Biochemist: The target is an ISL3 family transposase from Rhodoblastus, possibly a single domain of it: MAESAPPTIADLKRMGLTGVLPLCRDCKHSGAVDFDALHLPDDTPFPLILRARRFRCEHCGSRDCQVTPDWRNYRASGMGR

The starting antibody Fv, numbered sequentially along each chain, is: VH: QVQLQQSGPELVRPGASVKMSCKASGYTSPLYPLHWVKQRPGQALEWIGMIAPAFGFITLNQKFRGKATLNVDKSSNTAYMQLSSLTSEDSAVYYCARQERRFDYWGQGTTLTVSS VL: DIQMTQSPASLSASVGETVTITCRASENIKKYLTWYQQKQGKSPQLLVYNANNLAEGVPSRFSGSGSGTQFSLKINSLQPEDFGGYFCQHPDTQLSTFGGGTKLEVK

Predicted structure:
Amino acid sequence: MAESAPPTIADLKRMGLTGVLPLCRDCKHSGAVDFDALHLPDDTPFPLILRARRFRCEHCGSRDCQVTPDWRNYRASGMGR
Amino acid sequence: QVQLQQSGPELVRPGASVKMSCKASGYTSPLYPLHWVKQRPGQALEWIGMIAPAFGFITLNQKFRGKATLNVDKSSNTAYMQLSSLTSEDSAVYYCARQERRFDYWGQGTTLTVSS
Amino acid sequence: DIQMTQSPASLSASVGETVTITCRASENIKKYLTWYQQKQGKSPQLLVYNANNLAEGVPSRFSGSGSGTQFSLKINSLQPEDFGGYFCQHPDTQLSTFGGGTKLEVK
């Protein structure tokens, strides 16, 4: 059985997540971006979000950003929503 | 039913290293991060860091950089934490936890005693 | 870094009383606050997530409230099993922070 297909935006929406959380590696500034604001198809694999959307830190202008799911709200329902 | 089974108590000397484990039984989604937490006797919980292997992330509390190393073996559903350069300040109970939607799964804790 | 200030550190109460525990965040954390119960010698158990949502199986005598920087956990009509430790947490993948805890003891 083949495994390890990366999670997609659709998978994260099923978990109840609402967006991603870019973090500047230089100054640690972050801010949430809703999935709809990414303007990416729901079948987009998560690792490709950085490739499809270049993030720039609002605080220091750095393009060295890590993007994670916004797990601050990971406890919201993902059941069929 | 998901259970997180942690390795048994450790008694070690200062300056040593220790590696403790957290094995998941039952189904759990790899999309949720696994957290490690420290609690000294009678004190508050302290977040060490998390590992999210489905996304390729490890994030450590800056306080634990150089102290803690997190790894996971996906084939055995076992996470590991290594603590290095042990001092008496590292004596604590260490928990692993997977925090999912409306459910939390916490291990039973691993007690580490660093004694000369 | 976000700091969580929890009060009181200890509290004595009798069965049947109503108690309130508070948690203050050093900056606006919106609704992202979690409450845990921890019995002595045991791992924490989830009570409330996102400030005011009860976790599965938590009795309705527990309620959470607040947003921004001020949060409360209220326990109505205390039962014998409610005595123990309580912690707030701001969950974050960059730095998750816990409050200092409240020890709820029988009077």

Structural biologist: All the structures and effects we discuss are predicted by computation, and none has been measured.

Biochemist: What does VH p.Phe55Leu do?

Structural biologist: It is predicted to be deleterious. VH Phe55, in CDR-H2, nestles among the target's Pro7, Leu12, Phe46, Pro69 and Trp71, whereas the mutant cannot be placed reliably on the target. Leucine is hydrophobic too, so this patch probably needs the size and flat face of the ring. We keep the parent sequence.

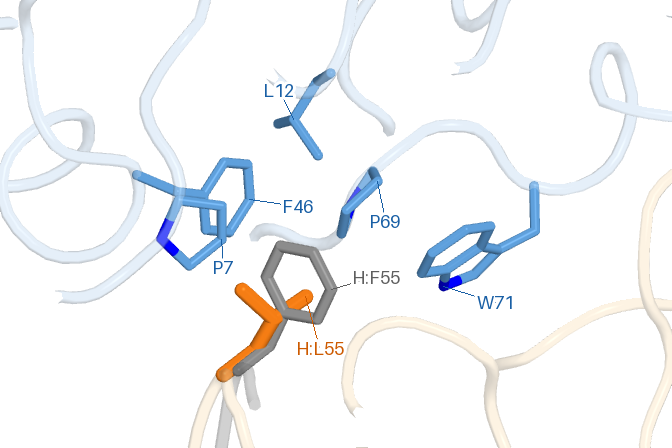
VH p.Phe55Leu beside target Pro7, Leu12, Phe46, Pro69 and Trp71, with the old side chain gray, the new one orange and the target's residues blue. Throughout, dashed lines are the polar contacts of just the one model drawn; the description keeps to bonds found in a majority of the models.

Biochemist: How about VH p.Gln99Asn with p.Glu100His, in CDR-H3?

Structural biologist: The pair is predicted to be neutral, so the parent sequence stands. The shorter amide of VH Asn99 keeps the hydrogen bond to target Tyr74 and adds packing on Tyr74 and Arg75. VH His100 only grazes those residues, losing the backbone hydrogen bond between Glu100 and target Arg75. Elsewhere, VH Phe57 reaches target Trp71 and VL Thr93 reaches target Leu21. Gains and losses may cancel.

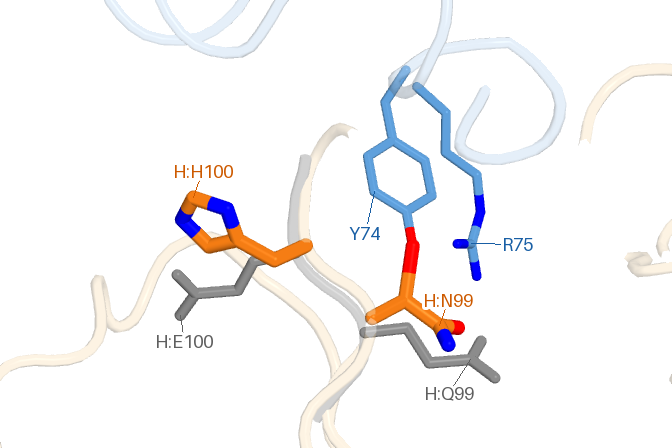
VH p.Gln99Asn and p.Glu100His with target Tyr74 and Arg75.

Biochemist: And VH p.Ala54Gly, p.Gln99Asn and p.Arg101Lys with VL p.Thr93Val?

Structural biologist: Predicted binding is weaker, and we discard them. In the parent sequence, VH Arg101 lies against target Arg75 and Ser77, hydrogen bonding to Ser77 and its backbone. Lysine retains the charge but lacks the branched guanidinium that can support such bonds. VH Ala54 skims target Pro7 and VL Thr93 rests on target Trp71, but with no dependable model of the mutant complex, I cannot single out a cause.

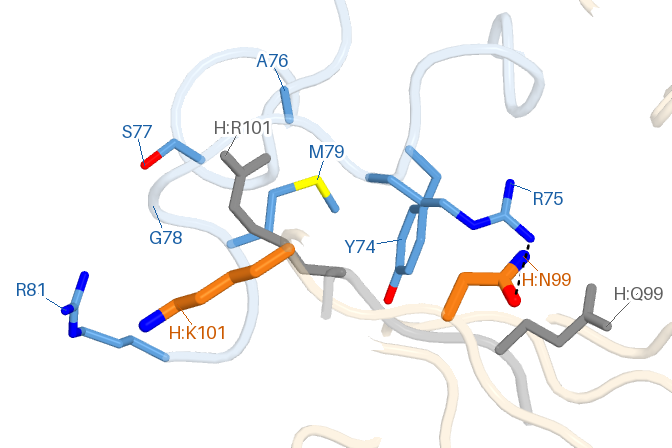
VH p.Arg101Lys and p.Gln99Asn near the target's Tyr74 to Met79 stretch and Arg81.

Biochemist: What about VH p.Ala52Ile, p.Arg101Phe and p.Asp104Ser with VL p.Tyr49Phe?

Structural biologist: This set is computed to be unfavorable and is dropped. Its binding mode is uncertain, but much of what changes surrounds target Arg75: VH Asp104 forms a salt bridge with it, and VH Arg101 and the framework residue VL Tyr49 lean on it. Removing charges and a hydroxyl plausibly suits this polar loop poorly. VH Ala52 has no consistent contact to lose, though isoleucine adds bulk.

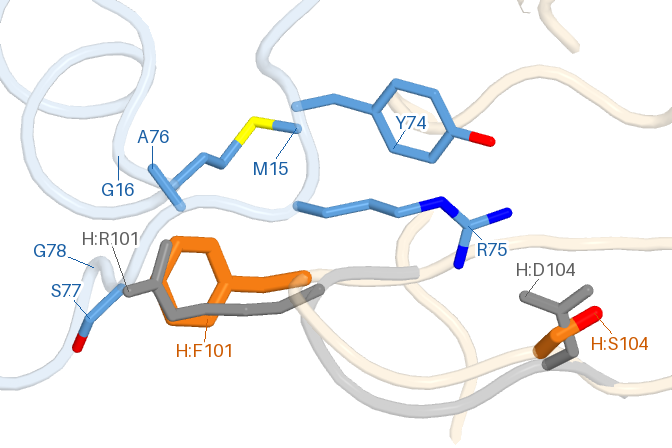
VH p.Arg101Phe and p.Asp104Ser, laid onto the parent sequence's pose, with target Met15, Gly16 and Tyr74 to Gly78.

Biochemist: Take VH p.Ala52Tyr and p.Phe57Ile with VL p.Tyr32Glu and p.Asn50Thr.

Structural biologist: That mutant is expected to be a weaker binder, with no convincing placement, so the parent sequence stays. Two aromatic contacts are at stake: VH Phe57 against target Phe46 and Thr68, and VL Tyr32 against target Arg72 and Asn73. Glutamate might complement an arginine, but offers no ring to lie along it. VH Tyr52 could also crowd the site, while VL Asn50 has only glancing contacts to lose.

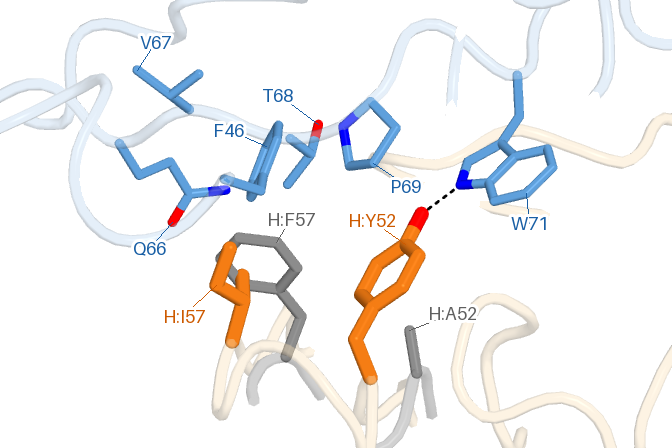
VH p.Phe57Ile and p.Ala52Tyr with target Phe46, Gln66 to Pro69 and Trp71.

Biochemist: What happens with VH p.Ala54Ser and p.Phe55Leu plus VL p.Tyr49Pro and p.Asp92Ser?

Structural biologist: Predicted affinity decreases, and none is retained. The leucine, already unfavorable alone in the predictions, may be explanation enough. The mutant also replaces VL Tyr49 and Asp92, which rest on target Arg75 and Arg72 respectively, and its pose is too uncertain to show what those changes contribute.

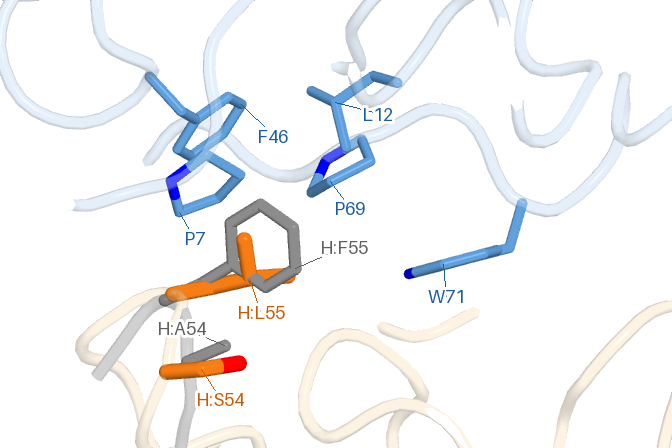
VH p.Phe55Leu and p.Ala54Ser with target Pro7, Leu12, Phe46, Pro69 and Trp71.

Biochemist: And VH p.Pro33Phe with p.Glu100Met?

Structural biologist: They are predicted to be deleterious and are set aside. VH Pro33, in CDR-H1, sits against target Trp71, where a much larger ring may not fit. Glu100's backbone bond to target Arg75 could also suffer, although histidine is tolerated there without it. No trustworthy complex emerges to settle the question.

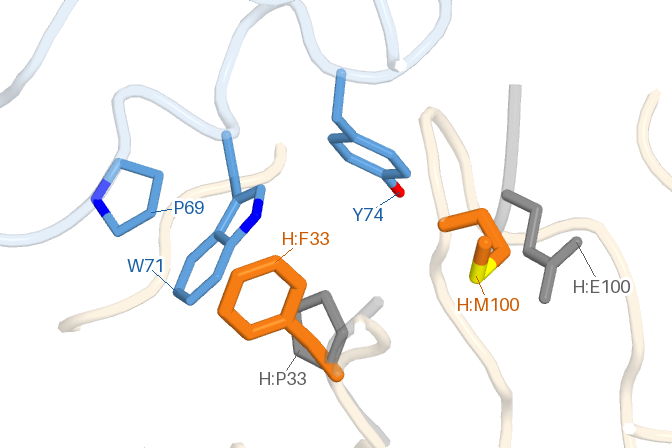
VH p.Glu100Met and p.Pro33Phe, laid onto the parent sequence's pose, with target Pro69, Trp71 and Tyr74.

Biochemist: How do VH p.Arg102Pro and p.Phe103Ile fare with VL p.Tyr32Glu and p.Tyr49Trp?

Structural biologist: Predicted binding is weaker, leaving the parent sequence in place. VH Arg102 and Phe103 only brush target Arg75, though proline could distort CDR-H3. The VL tyrosines are closer partners, Tyr32 for target Arg72 and Asn73, and Tyr49 for target Arg75. Any of these changes could explain why the mutant finds no well-defined position.

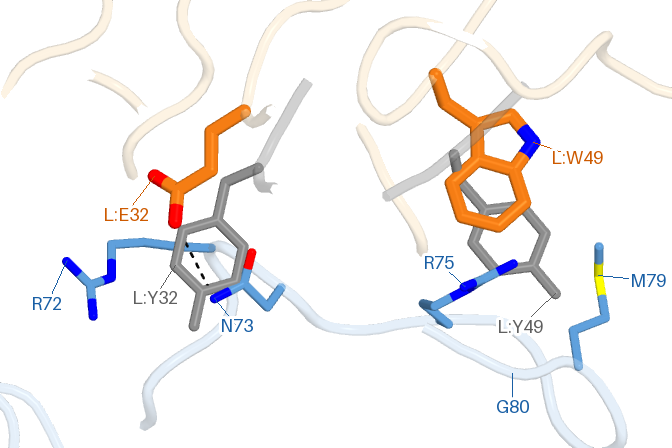
VL p.Tyr32Glu and p.Tyr49Trp with target Arg72, Asn73, Arg75, Met79 and Gly80.

Biochemist: What about VH p.Phe55Tyr with p.Arg101Lys?

Structural biologist: The combination is computed to be unfavorable, so we leave it. Both swaps are conservative, yet the modelled complex becomes unreliable. Tyrosine may push a hydroxyl into the hydrophobic patch around target Leu12 and Phe46, and lysine may not reproduce the bonds to target Ser77. Either could be responsible.

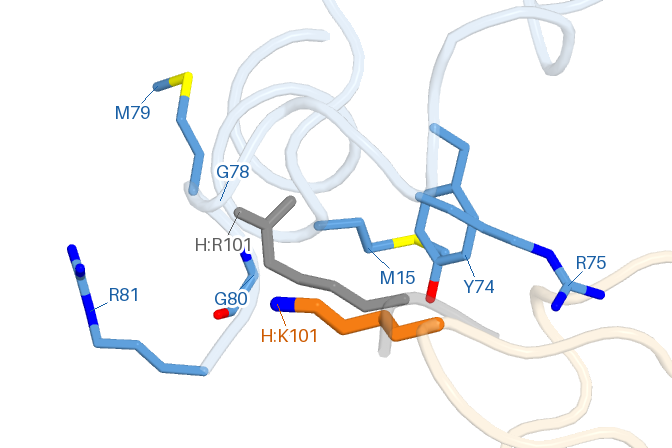
VH p.Arg101Lys with target Met15, Tyr74, Arg75 and Gly78 to Arg81.

Biochemist: And VH p.Gly56Asn and p.Glu100His with VL p.Pro91Ile and p.Thr93Val?

Structural biologist: These are predicted to be beneficial, and this mutant becomes the parent sequence. In CDR-L3, valine replaces threonine's hydroxyl with a methyl, keeping the contact with target Trp71 and adding target Leu21, a sensible match for nonpolar neighbors. VH Pro33 gains target Tyr74, while VH Phe57 leaves target Phe46. VH Asn56 makes no lasting contact, VH His100 trades the backbone bond for a light touch, and VL Ile91, like the proline, just skims target Arg72. Valine is an appealing explanation, but it also appears in an earlier unfavorable combination, and the credit here belongs to the set.

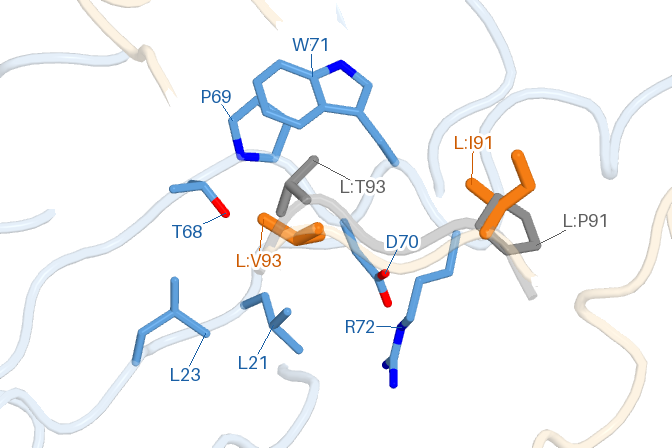
VL p.Thr93Val and p.Pro91Ile with target Leu21, Leu23 and Thr68 to Arg72.

Biochemist: From there, what of VH p.Ala52Gly with VL p.Tyr49Phe, p.Asn50Thr and p.Ile91Arg?

Structural biologist: Predicted affinity decreases sharply, and we carry none forward. VH Ala52 now touches target Trp71, and glycine removes that methyl group. VL Arg91 would bring a positive charge near target Arg72, which VL Asn50 also brushes, and VL Tyr49 loses its hydroxyl near target Arg75. These are only candidate causes, because the mutant has no credible bound arrangement.

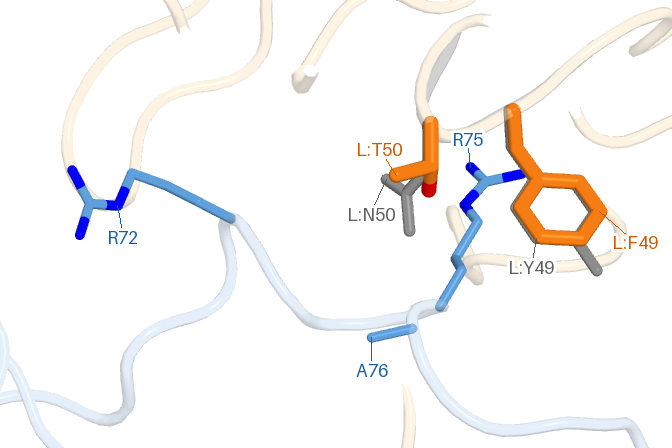
VL p.Asn50Thr and p.Tyr49Phe, laid onto the parent sequence's pose, with target Arg72, Arg75 and Ala76.

Biochemist: What do VH p.Ser29Phe and p.Leu31Ile do in CDR-H1?

Structural biologist: The mutant is expected to be a stronger binder, and it is our new parent sequence. The contacts do not readily explain why. VH position 29 has no stable target contact before or after, and VH Ile31 keeps target Met15 but loses Pro7. The pose shifts: VH Ala54 takes up target Pro7, and packing on target Tyr74 passes from VH Tyr32, Pro33 and Gln99 to VH His100 and Arg101. A reshaped CDR-H1 may seat the antibody better.

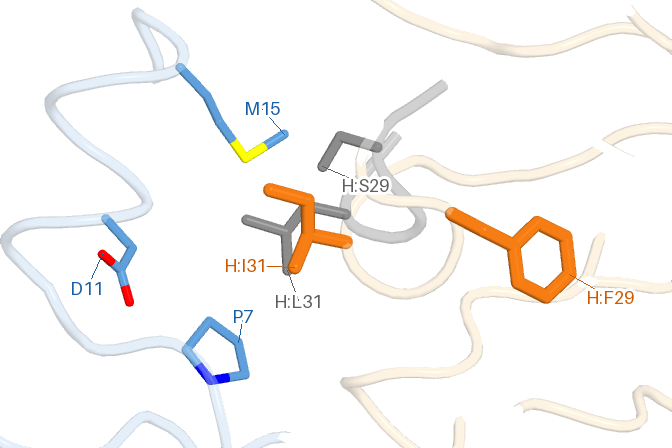
VH p.Leu31Ile and p.Ser29Phe with target Pro7, Asp11 and Met15.

Biochemist: And VH p.Arg102Gly by itself?

Structural biologist: Predicted binding is much stronger, so the glycine joins the parent sequence. VH Arg102 by now hydrogen bonds to the backbone of target Arg72. Glycine makes no persistent contact, and VH Ala54 loses target Pro7, but the light chain gains. VL Lys31 hydrogen bonds to target Asn73, and VL Tyr49 packs against target Ala76 and bonds to the backbone of Ser77. Removing a bulky cation beside this arginine-rich loop probably lets VL settle against it. Glycine's flexibility may matter too, though the earlier proline comes with other mutations and is no clean comparison.

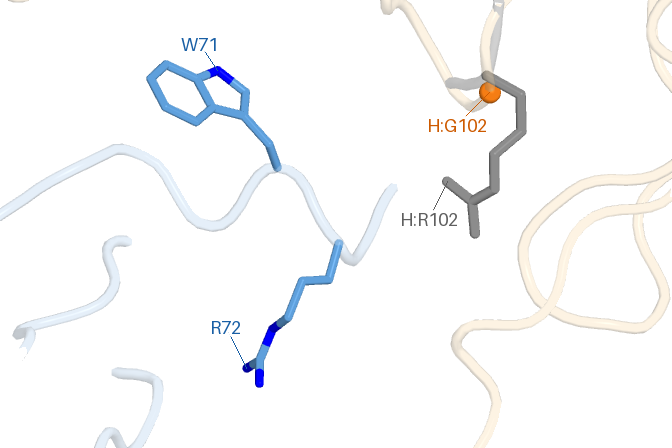
VH p.Arg102Gly with target Trp71 and Arg72.

Biochemist: How about VH p.Pro53Ser with p.Gln99Asn?

Structural biologist: Predicted affinity is essentially unchanged, and we stay with the parent sequence. Neither residue at VH position 53 engages the target consistently. VH Gln99 now hydrogen bonds to the backbone of target Trp71, and asparagine does the same, suggesting that either amide can serve.

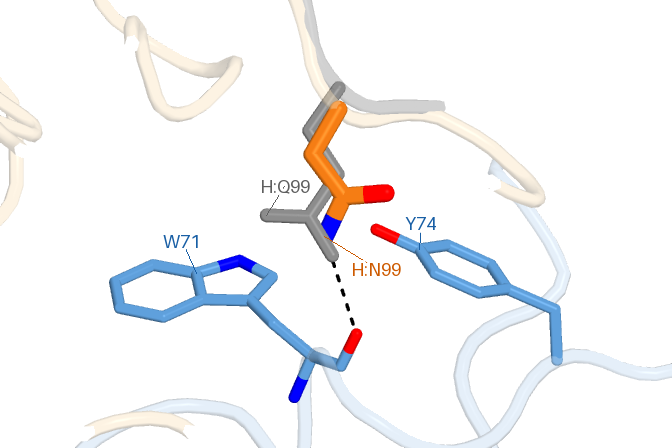
VH p.Gln99Asn with target Trp71 and Tyr74.

Biochemist: What does VH p.Phe57Asp do?

Structural biologist: It is predicted to be strongly deleterious and is rejected. VH Phe57 now covers target Leu23, Gln66, Thr68 and Trp71. Aspartate only grazes Thr68 and Trp71, and the bond from VL Lys31 to target Asn73 also disappears. A small charged side chain seems a poor substitute for a ring spread over this uncharged surface.

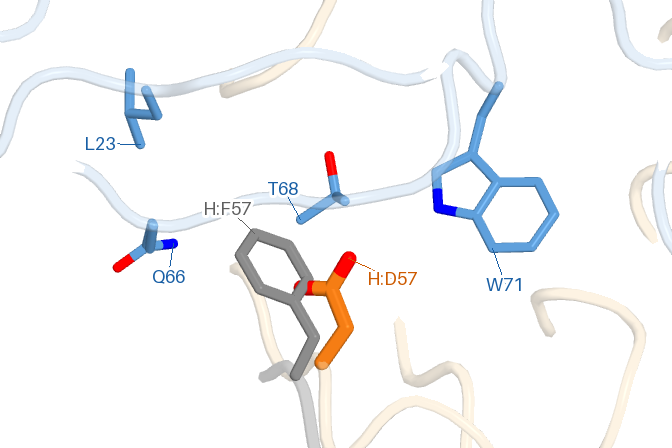
VH p.Phe57Asp with target Leu23, Gln66, Thr68 and Trp71.

Biochemist: Which design comes out best overall?

Structural biologist: The one carrying VH p.Ser29Phe, p.Leu31Ile, p.Gly56Asn, p.Glu100His and p.Arg102Gly with VL p.Pro91Ile and p.Thr93Val. Its predicted binding is far stronger than the starting antibody's, and its interface is modelled with confidence.

Its sequence is: VH: QVQLQQSGPELVRPGASVKMSCKASGYTFPIYPLHWVKQRPGQALEWIGMIAPAFNFITLNQKFRGKATLNVDKSSNTAYMQLSSLTSEDSAVYYCARQHRGFDYWGQGTTLTVSS VL: DIQMTQSPASLSASVGETVTITCRASENIKKYLTWYQQKQGKSPQLLVYNANNLAEGVPSRFSGSGSGTQFSLKINSLQPEDFGGYFCQHIDVQLSTFGGGTKLEVK

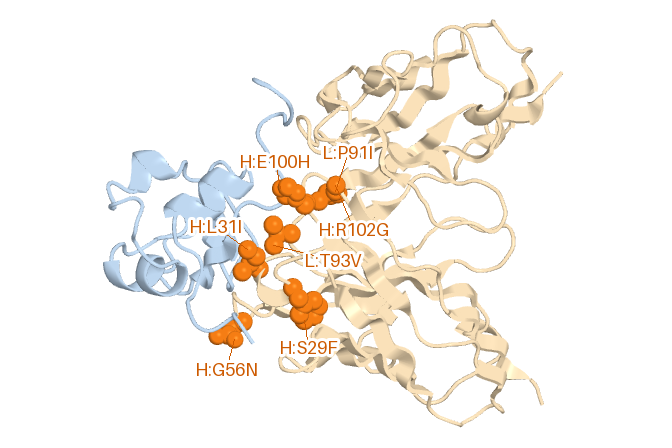
The whole final complex, with the target pale blue, the antibody pale orange and side chains that differ from the start as orange spheres.

Biochemist: So what does this target want from a binder?

Structural biologist: The predictions favor a hydrophobic grip around target Trp71. The clearest needs are phenylalanine at VH 55, against target Pro7, Leu12, Phe46 and Pro69, and at VH 57, across the strand residues Leu23, Gln66 and Thr68. Compact VH Pro33 and Ala52, along with VH Met50 and VL Val93, also line that tryptophan, while VH Ile31 and Tyr32 cover target Met15.

Along the target's Trp71 to Ser77 loop, the predictions favor hydrogen bonding partners, many directed at its backbone: an amide at VH 99, VH Arg101, and VL Lys31, Tyr49 and Asn50. VH His100 and VL Tyr32 add ring packing, and glycine at VH 102 appears to make room.

The clearest things to avoid are leucine at VH 55, aspartate at VH 57 and arginine at VH 102. Replacing VH Arg101, VL Tyr32 or VL Tyr49 is also computed to be unfavorable, but only in combination with other mutations, so that warning is less certain.